How do you grip a protein surface where charged and oily side chains lie side by side? Covering the oily ones is favorable, but any polar group buried with them gives up water and needs a new partner. That is the problem posed by our target, a DUF4440 domain-containing protein from Bacteroidota, at a site built mostly of strands and loops.

Here is the target: MKFLLPFLGLIFYHLTMAQQPTMQVWTTAWHKADAPTFKNVYSKNALIFPPNKPTVQGNENILDFMKGGLGKVDVFFEAENRVISENLAFEHGVFKDVELSTQKVIGEGNYSVTWILENSVWKIQCHTWSMPVKF

And here is our starting binder, a nanobody: QVQLQESGGGLVQSGGSLRLSCAASRNVLRFFVVGWYRQAPGNQRELVASIGTGGTTYYVDSVKGRFTISRDIAENTVYLQMNSLNPEDTAVYYCKGIDIRVISGGEYWGKGTQVTVSS

The two are predicted to dock like this:
Amino acid sequence: MKFLLPFLGLIFYHLTMAQQPTMQVWTTAWHKADAPTFKNVYSKNALIFPPNKPTVQGNENILDFMKGGLGKVDVFFEAENRVISENLAFEHGVFKDVELSTQKVIGEGNYSVTWILENSVWKIQCHTWSMPVKF
Amino acid sequence: QVQLQESGGGLVQSGGSLRLSCAASRNVLRFFVVGWYRQAPGNQRELVASIGTGGTTYYVDSVKGRFTISRDIAENTVYLQMNSLNPEDTAVYYCKGIDIRVISGGEYWGKGTQVTVSS
Repeated sequence: MKFLLPFLGLIFYHLTMAQQPTMQVWTTAWHKADAPTFKNVYSKNALIFPPNKPTVQGNENILDFMKGGLGKVDVFFEAENRVISENLAFEHGVFKDVELSTQKVIGEGNYSVTWILENSVWKIQCHTWSMPVKF
Repeated sequence: QVQLQESGGGLVQSGGSLRLSCAASRNVLRFFVVGWYRQAPGNQRELVASIGTGGTTYYVDSVKGRFTISRDIAENTVYLQMNSLNPEDTAVYYCKGIDIRVISGGEYWGKGTQVTVSS
């Protein structure tokens, strides 16, 4: 091939599948009870807006807020809509939380997340949820 | 509709072992939180062990180290391995499944299997 350029091998080595901005990243880290990995699902300056509680800012504080459920609460997300555009993404859907020690549903409702692409890794920048579904 | 069916109960001497199975009628267990409950005569049904969709397990103190909950997603079955059985473990054992995909519902019970531990 007279046009076989040396950078063609670089193209193959740089063709990596970017991790997708889905809540499966969140649940994978959560279900493993891997606190460092779970914290880093969120950007360093991320915000969460828990229902009827103050805003929590920063992934260290978000881990502190959520770690009581780590290894104790099973969490599922079902995306109803997802939009991905260059370095921003948005997802919303429904969630369910089950406490393993009681097998009680302790939360369910709607969630919304905004993702940012940070150094080729999608991270949650904003996460909010509500529980308007029956409890 | 999902149906759960327990099996593997029976009579065993103290110190013995049994393995209970909870078979689901559909290949859905990857989405289920599954628990084993037991009910002795005159008592309320109580949770014994549970397994989450990610494989995280919980055990009540009275069975820790003796009982192991596990699952085989391909076989649509959740197991309870019961070792070092004693007469206090005598009960009807039930499995309960929660389909986490279903909002406001998705809870299923098996019909139970008798475990009797003789002294």

Numbering is sequential along each chain, without an antibody scheme. Every structure and outcome here is computed, and none has been checked by experiment. Each variant puts one mutation into the working design, our best binder so far.

## Variant 1: I103R

We begin in the binder's CDR3 loop, where I103 rests against target V94 and E108. I103R makes predicted binding stronger, so we keep it. Arginine touches only V94, and binder S104 and G105 lose backbone hydrogen bonds to the target. These contacts don't explain the gain.

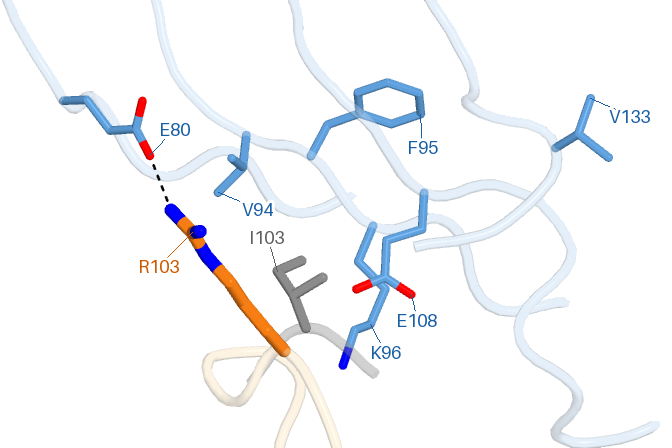
I103R, with the old side chain in gray, the new in orange, and target residues, including V94 and E108, in blue. These views use one predicted model apiece and draw its polar contacts as dashes; the text counts only contacts that most of the models share.

## Variant 2: T56R

In CDR2, T56 hydrogen-bonds to the target's H31 backbone and touches its G71 and L100. The T56R variant's predicted affinity sinks below the working design's. Arginine still meets G71 and L100, without the hydrogen bond, and may be too bulky here.

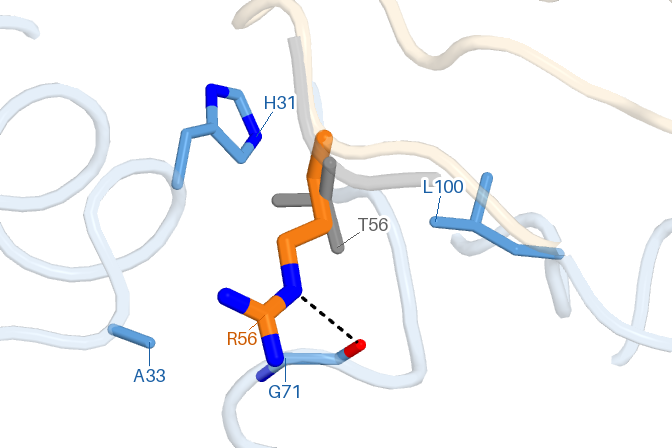
T56R beside target H31, G71 and L100.

## Variant 3: I98N

Back in CDR3, I98 leans on target Q103. Relative to the working design, I98N makes the modelled interaction weaker. Asparagine finds no lasting partner, the binder shifts, and its Y37 loses a hydrogen bond to target Q103. The oily isoleucine probably helps seat the nanobody.

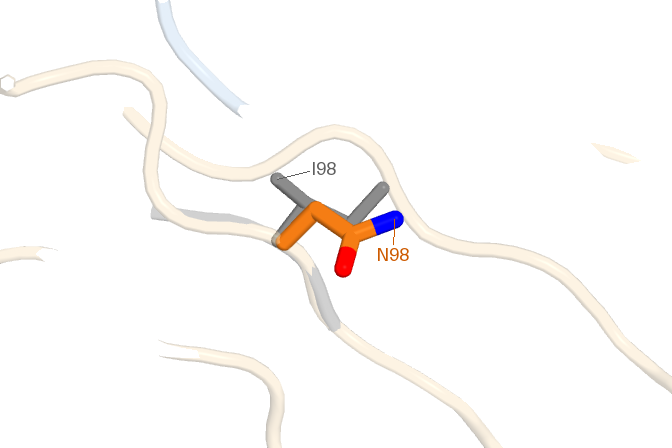
I98N, with the old binder laid onto the new pose and no target residue near enough to draw.

## Variant 4: R101H

Binder R101 lies against the ring of target F76. According to the prediction, R101H makes the binder much worse at holding the target. Histidine also reaches F76, so the contacts leave this drop unexplained. Perhaps arginine's long chain and flat, charged tip suit the ring better.

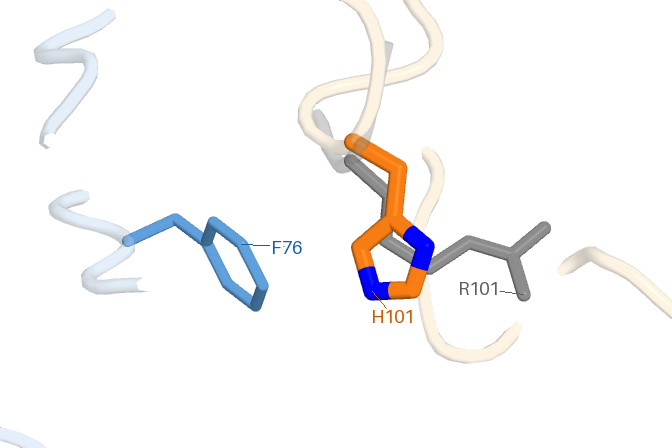
R101H next to target F76.

## Variant 5: I98Y

Now we return to binder I98, against target Q103, and try tyrosine. The expectation from the model is that I98Y greatly weakens binding. No reliable bound arrangement emerges, so I can only suggest that the ring is too large for the space.

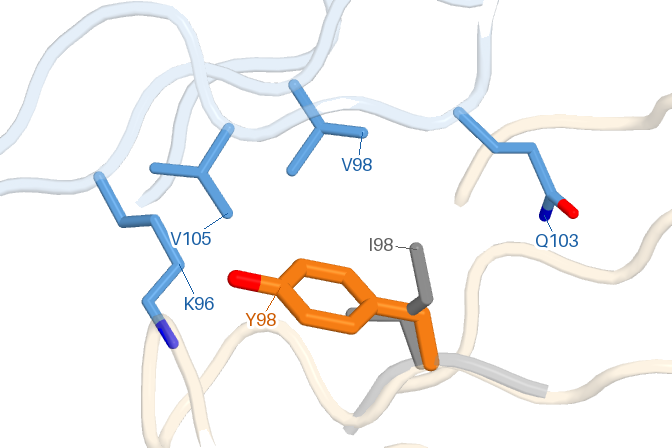
I98Y laid onto the earlier design's pose, near target K96, V98, Q103 and V105.

## Variant 6: K96R

Both chains have a K96, and the binder's just grazes target Q103. K96R makes computed binding weaker. Arginine only brushes target T102 and Q103. Among several changes elsewhere, binder R101 leaves target F76, which may contribute.

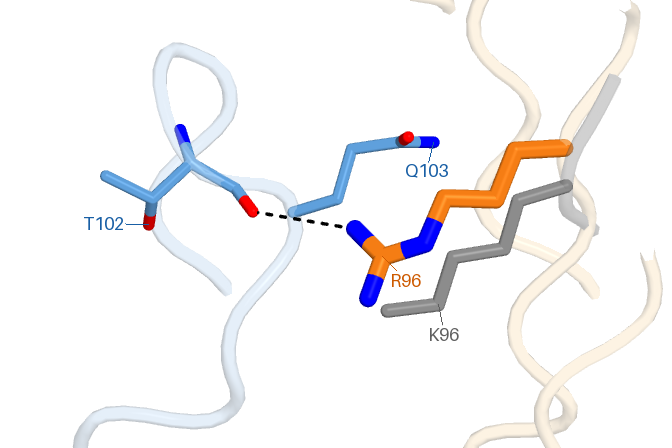
Binder K96R near target T102 and Q103.

## Variant 7: T53A

In CDR2, T53 nestles against target D74, hydrogen-bonding through both backbone and side chain. The T53A variant's predicted affinity falls far below the working design's. Only the backbone bond survives at this position. The likely cost is the hydroxyl, a good partner for a carboxylate.

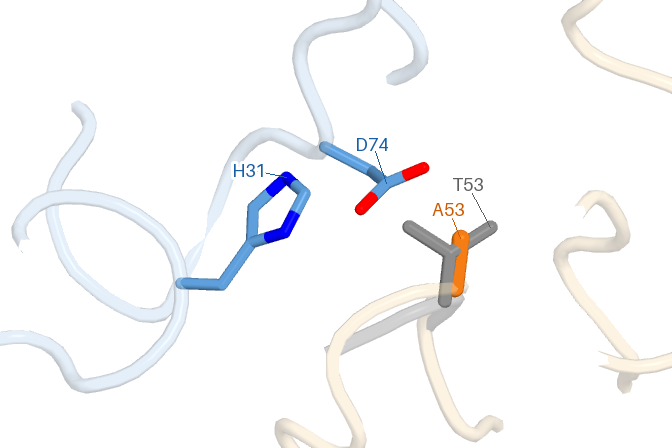
T53A with target H31 and D74.

## Variant 8: Y58H

Further along CDR2, Y58 covers target L100 and S101. Compared with the working design, Y58H leaves the modelled interaction about as strong. Histidine touches both residues, so one ring apparently substitutes for another. We stay with tyrosine.

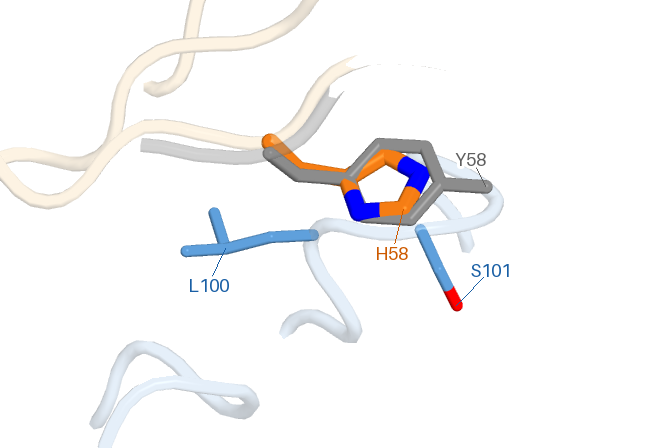
Y58H against target L100 and S101.

## Variant 9: Y58A

What if we remove that ring from target L100 and S101 altogether? By the prediction, Y58A makes the binder no better or worse at holding on. Alanine retains L100 but loses S101, while binder S104 regains its backbone bond to target E108. The ring seems dispensable, though without a gain, tyrosine stays.

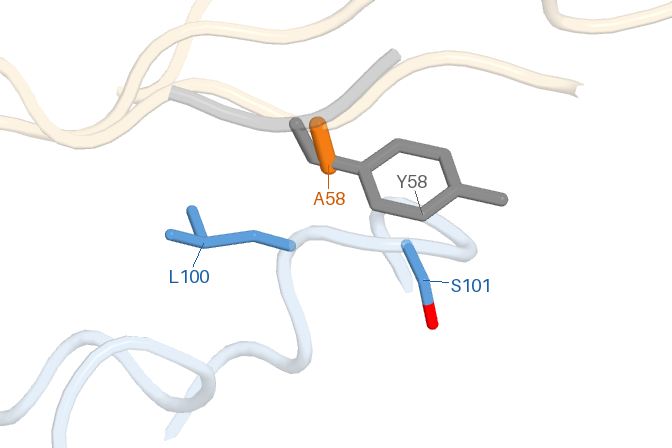
Y58A against target L100 and S101.

## Variant 10: T56D

We revisit binder T56, bonded to the target's H31 backbone and touching its G71 and L100. The model's verdict is that T56D strengthens binding, and it joins I103R in the working design. Aspartate contacts only G71, so no new interaction explains this. A short side chain that stays off L100 may simply fit more comfortably.

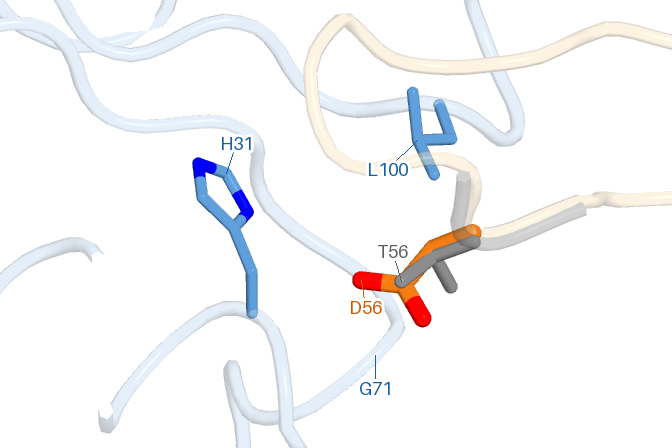
T56D beside target H31, G71 and L100.

## Variant 11: T53Y

Binder T53, hydrogen-bonded to target D74, now becomes tyrosine, which also carries a hydroxyl. T53Y makes predicted binding much weaker. The ring lies against target D74 and F76, and the backbone bond remains, but the side-chain bond goes, as it did with alanine. The hydroxyl's placement appears to matter.

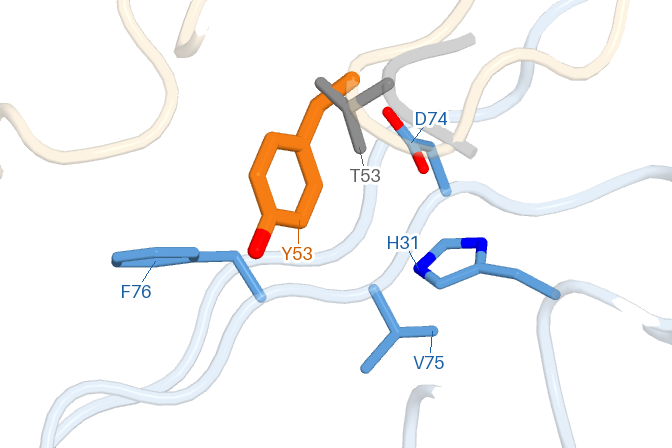
T53Y among target H31, D74 and F76.

## Variant 12: G54T

Next door, binder G54 scarcely reaches target H31 and D74. The G54T variant's computed affinity drops below the working design's. Threonine settles against H31, and contacts appear elsewhere, so the loss has no obvious source. Possibly this loop needs glycine's backbone freedom.

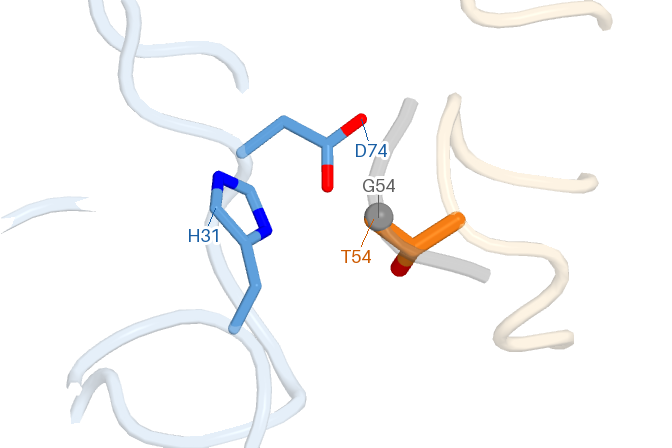
G54T near target H31 and D74.

## Variant 13: I100R

In CDR3, I100 sits among target D74, F76, K96 and V98. Against the working design, I100R makes the modelled interaction far weaker. Yet arginine keeps those neighbors, adding a salt bridge to D74 and hydrogen bonds to the D74 and K96 backbones. Stripping water from its charge probably costs more than these bonds repay.

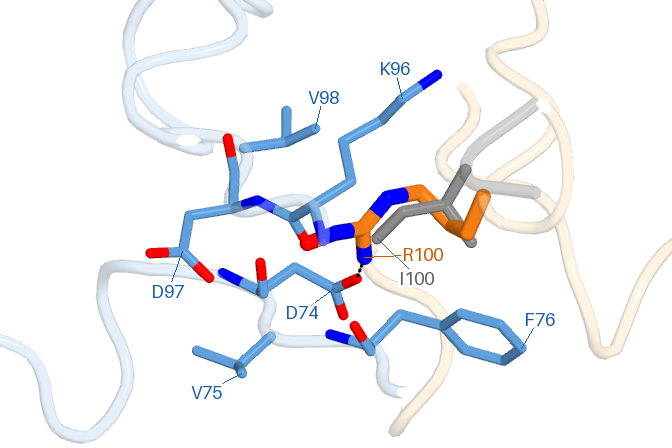
I100R among target D74, F76, K96 and V98.

## Variant 14: I100M

We try methionine in place of the same isoleucine, amid the same target residues. According to the prediction, I100M gives the binder a better hold, and we carry it forward. Its neighbors are unchanged, while binder S104 and G105 gain hydrogen bonds to target E108 and K96, respectively. A flexible, uncharged chain may let the loop settle.

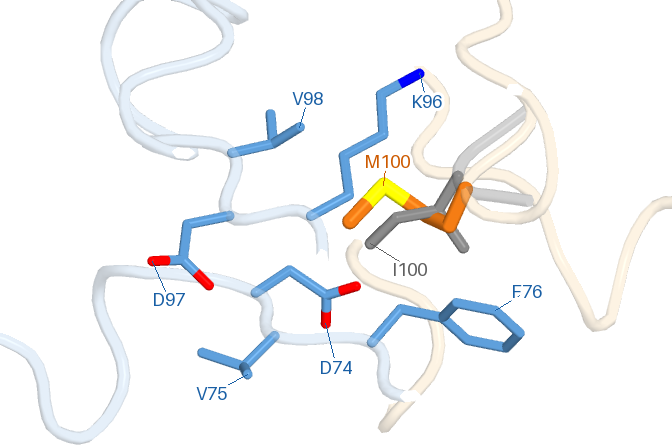
I100M among target D74, F76, K96 and V98.

## Variant 15: V34Q

Over in CDR1, V34 makes only glancing contact with target Q103. V34Q is expected to leave binding essentially unchanged. The new residue hydrogen-bonds to Q103 through its backbone, apparently for little net benefit, so valine remains.

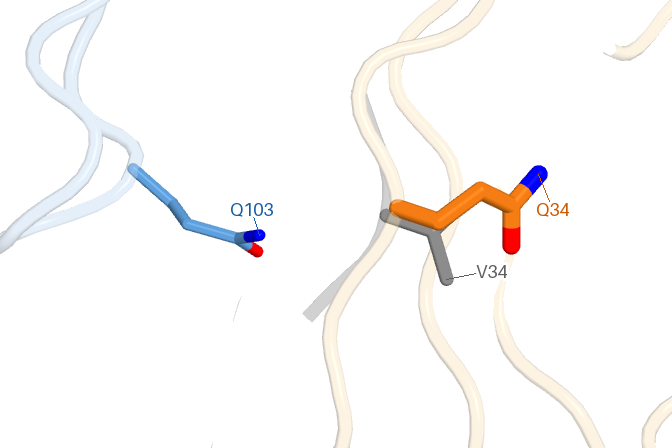
V34Q beside target Q103.

## Variant 16: D56A

Binder D56 rests on target G71, and alanine removes its charge. D56A makes predicted binding about the same. Alanine still touches G71, though binder S50 loses a hydrogen bond to target Q103. Aspartate stays, but its earlier benefit probably did not depend on charge.

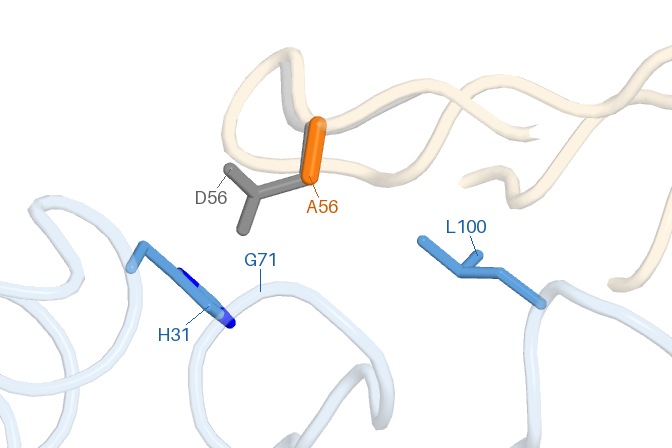
D56A beside target H31, G71 and L100.

## What this target wants

The best design combines I103R, T56D and I100M. It is predicted to bind far better than the start, with a confidently modelled interface.

Here is its sequence: QVQLQESGGGLVQSGGSLRLSCAASRNVLRFFVVGWYRQAPGNQRELVASIGTGGDTYYVDSVKGRFTISRDIAENTVYLQMNSLNPEDTAVYYCKGIDMRVRSGGEYWGKGTQVTVSS

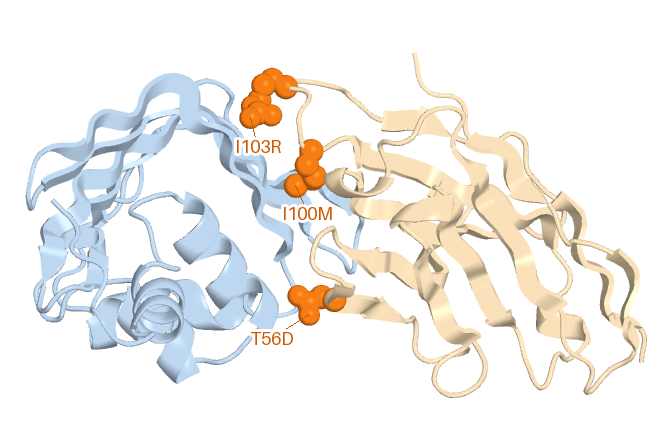
The whole final complex, with the target pale blue, the binder pale orange, and the side chains from I103R, T56D and I100M as orange spheres.

So what do the predictions favor? In CDR3, they favor methionine at binder position 100, against target F76 and V98, isoleucine at 98 near target Q103, and arginine at 101 and 103. That loop also makes backbone hydrogen bonds to target K96 and E108. In CDR2, they favor threonine at 53 to pair with target D74, glycine at 54, and aspartate or alanine at 56. Binder positions 34 and 58 tolerate the mutations tried.

They argue against burying a positive charge at binder position 100, losing the side-chain hydrogen bond at 53, placing a polar or bulky residue at 98, and putting histidine at 101 or arginine at 56 or 96. In these models, how well a side chain fits seems to matter more than how many contacts it adds.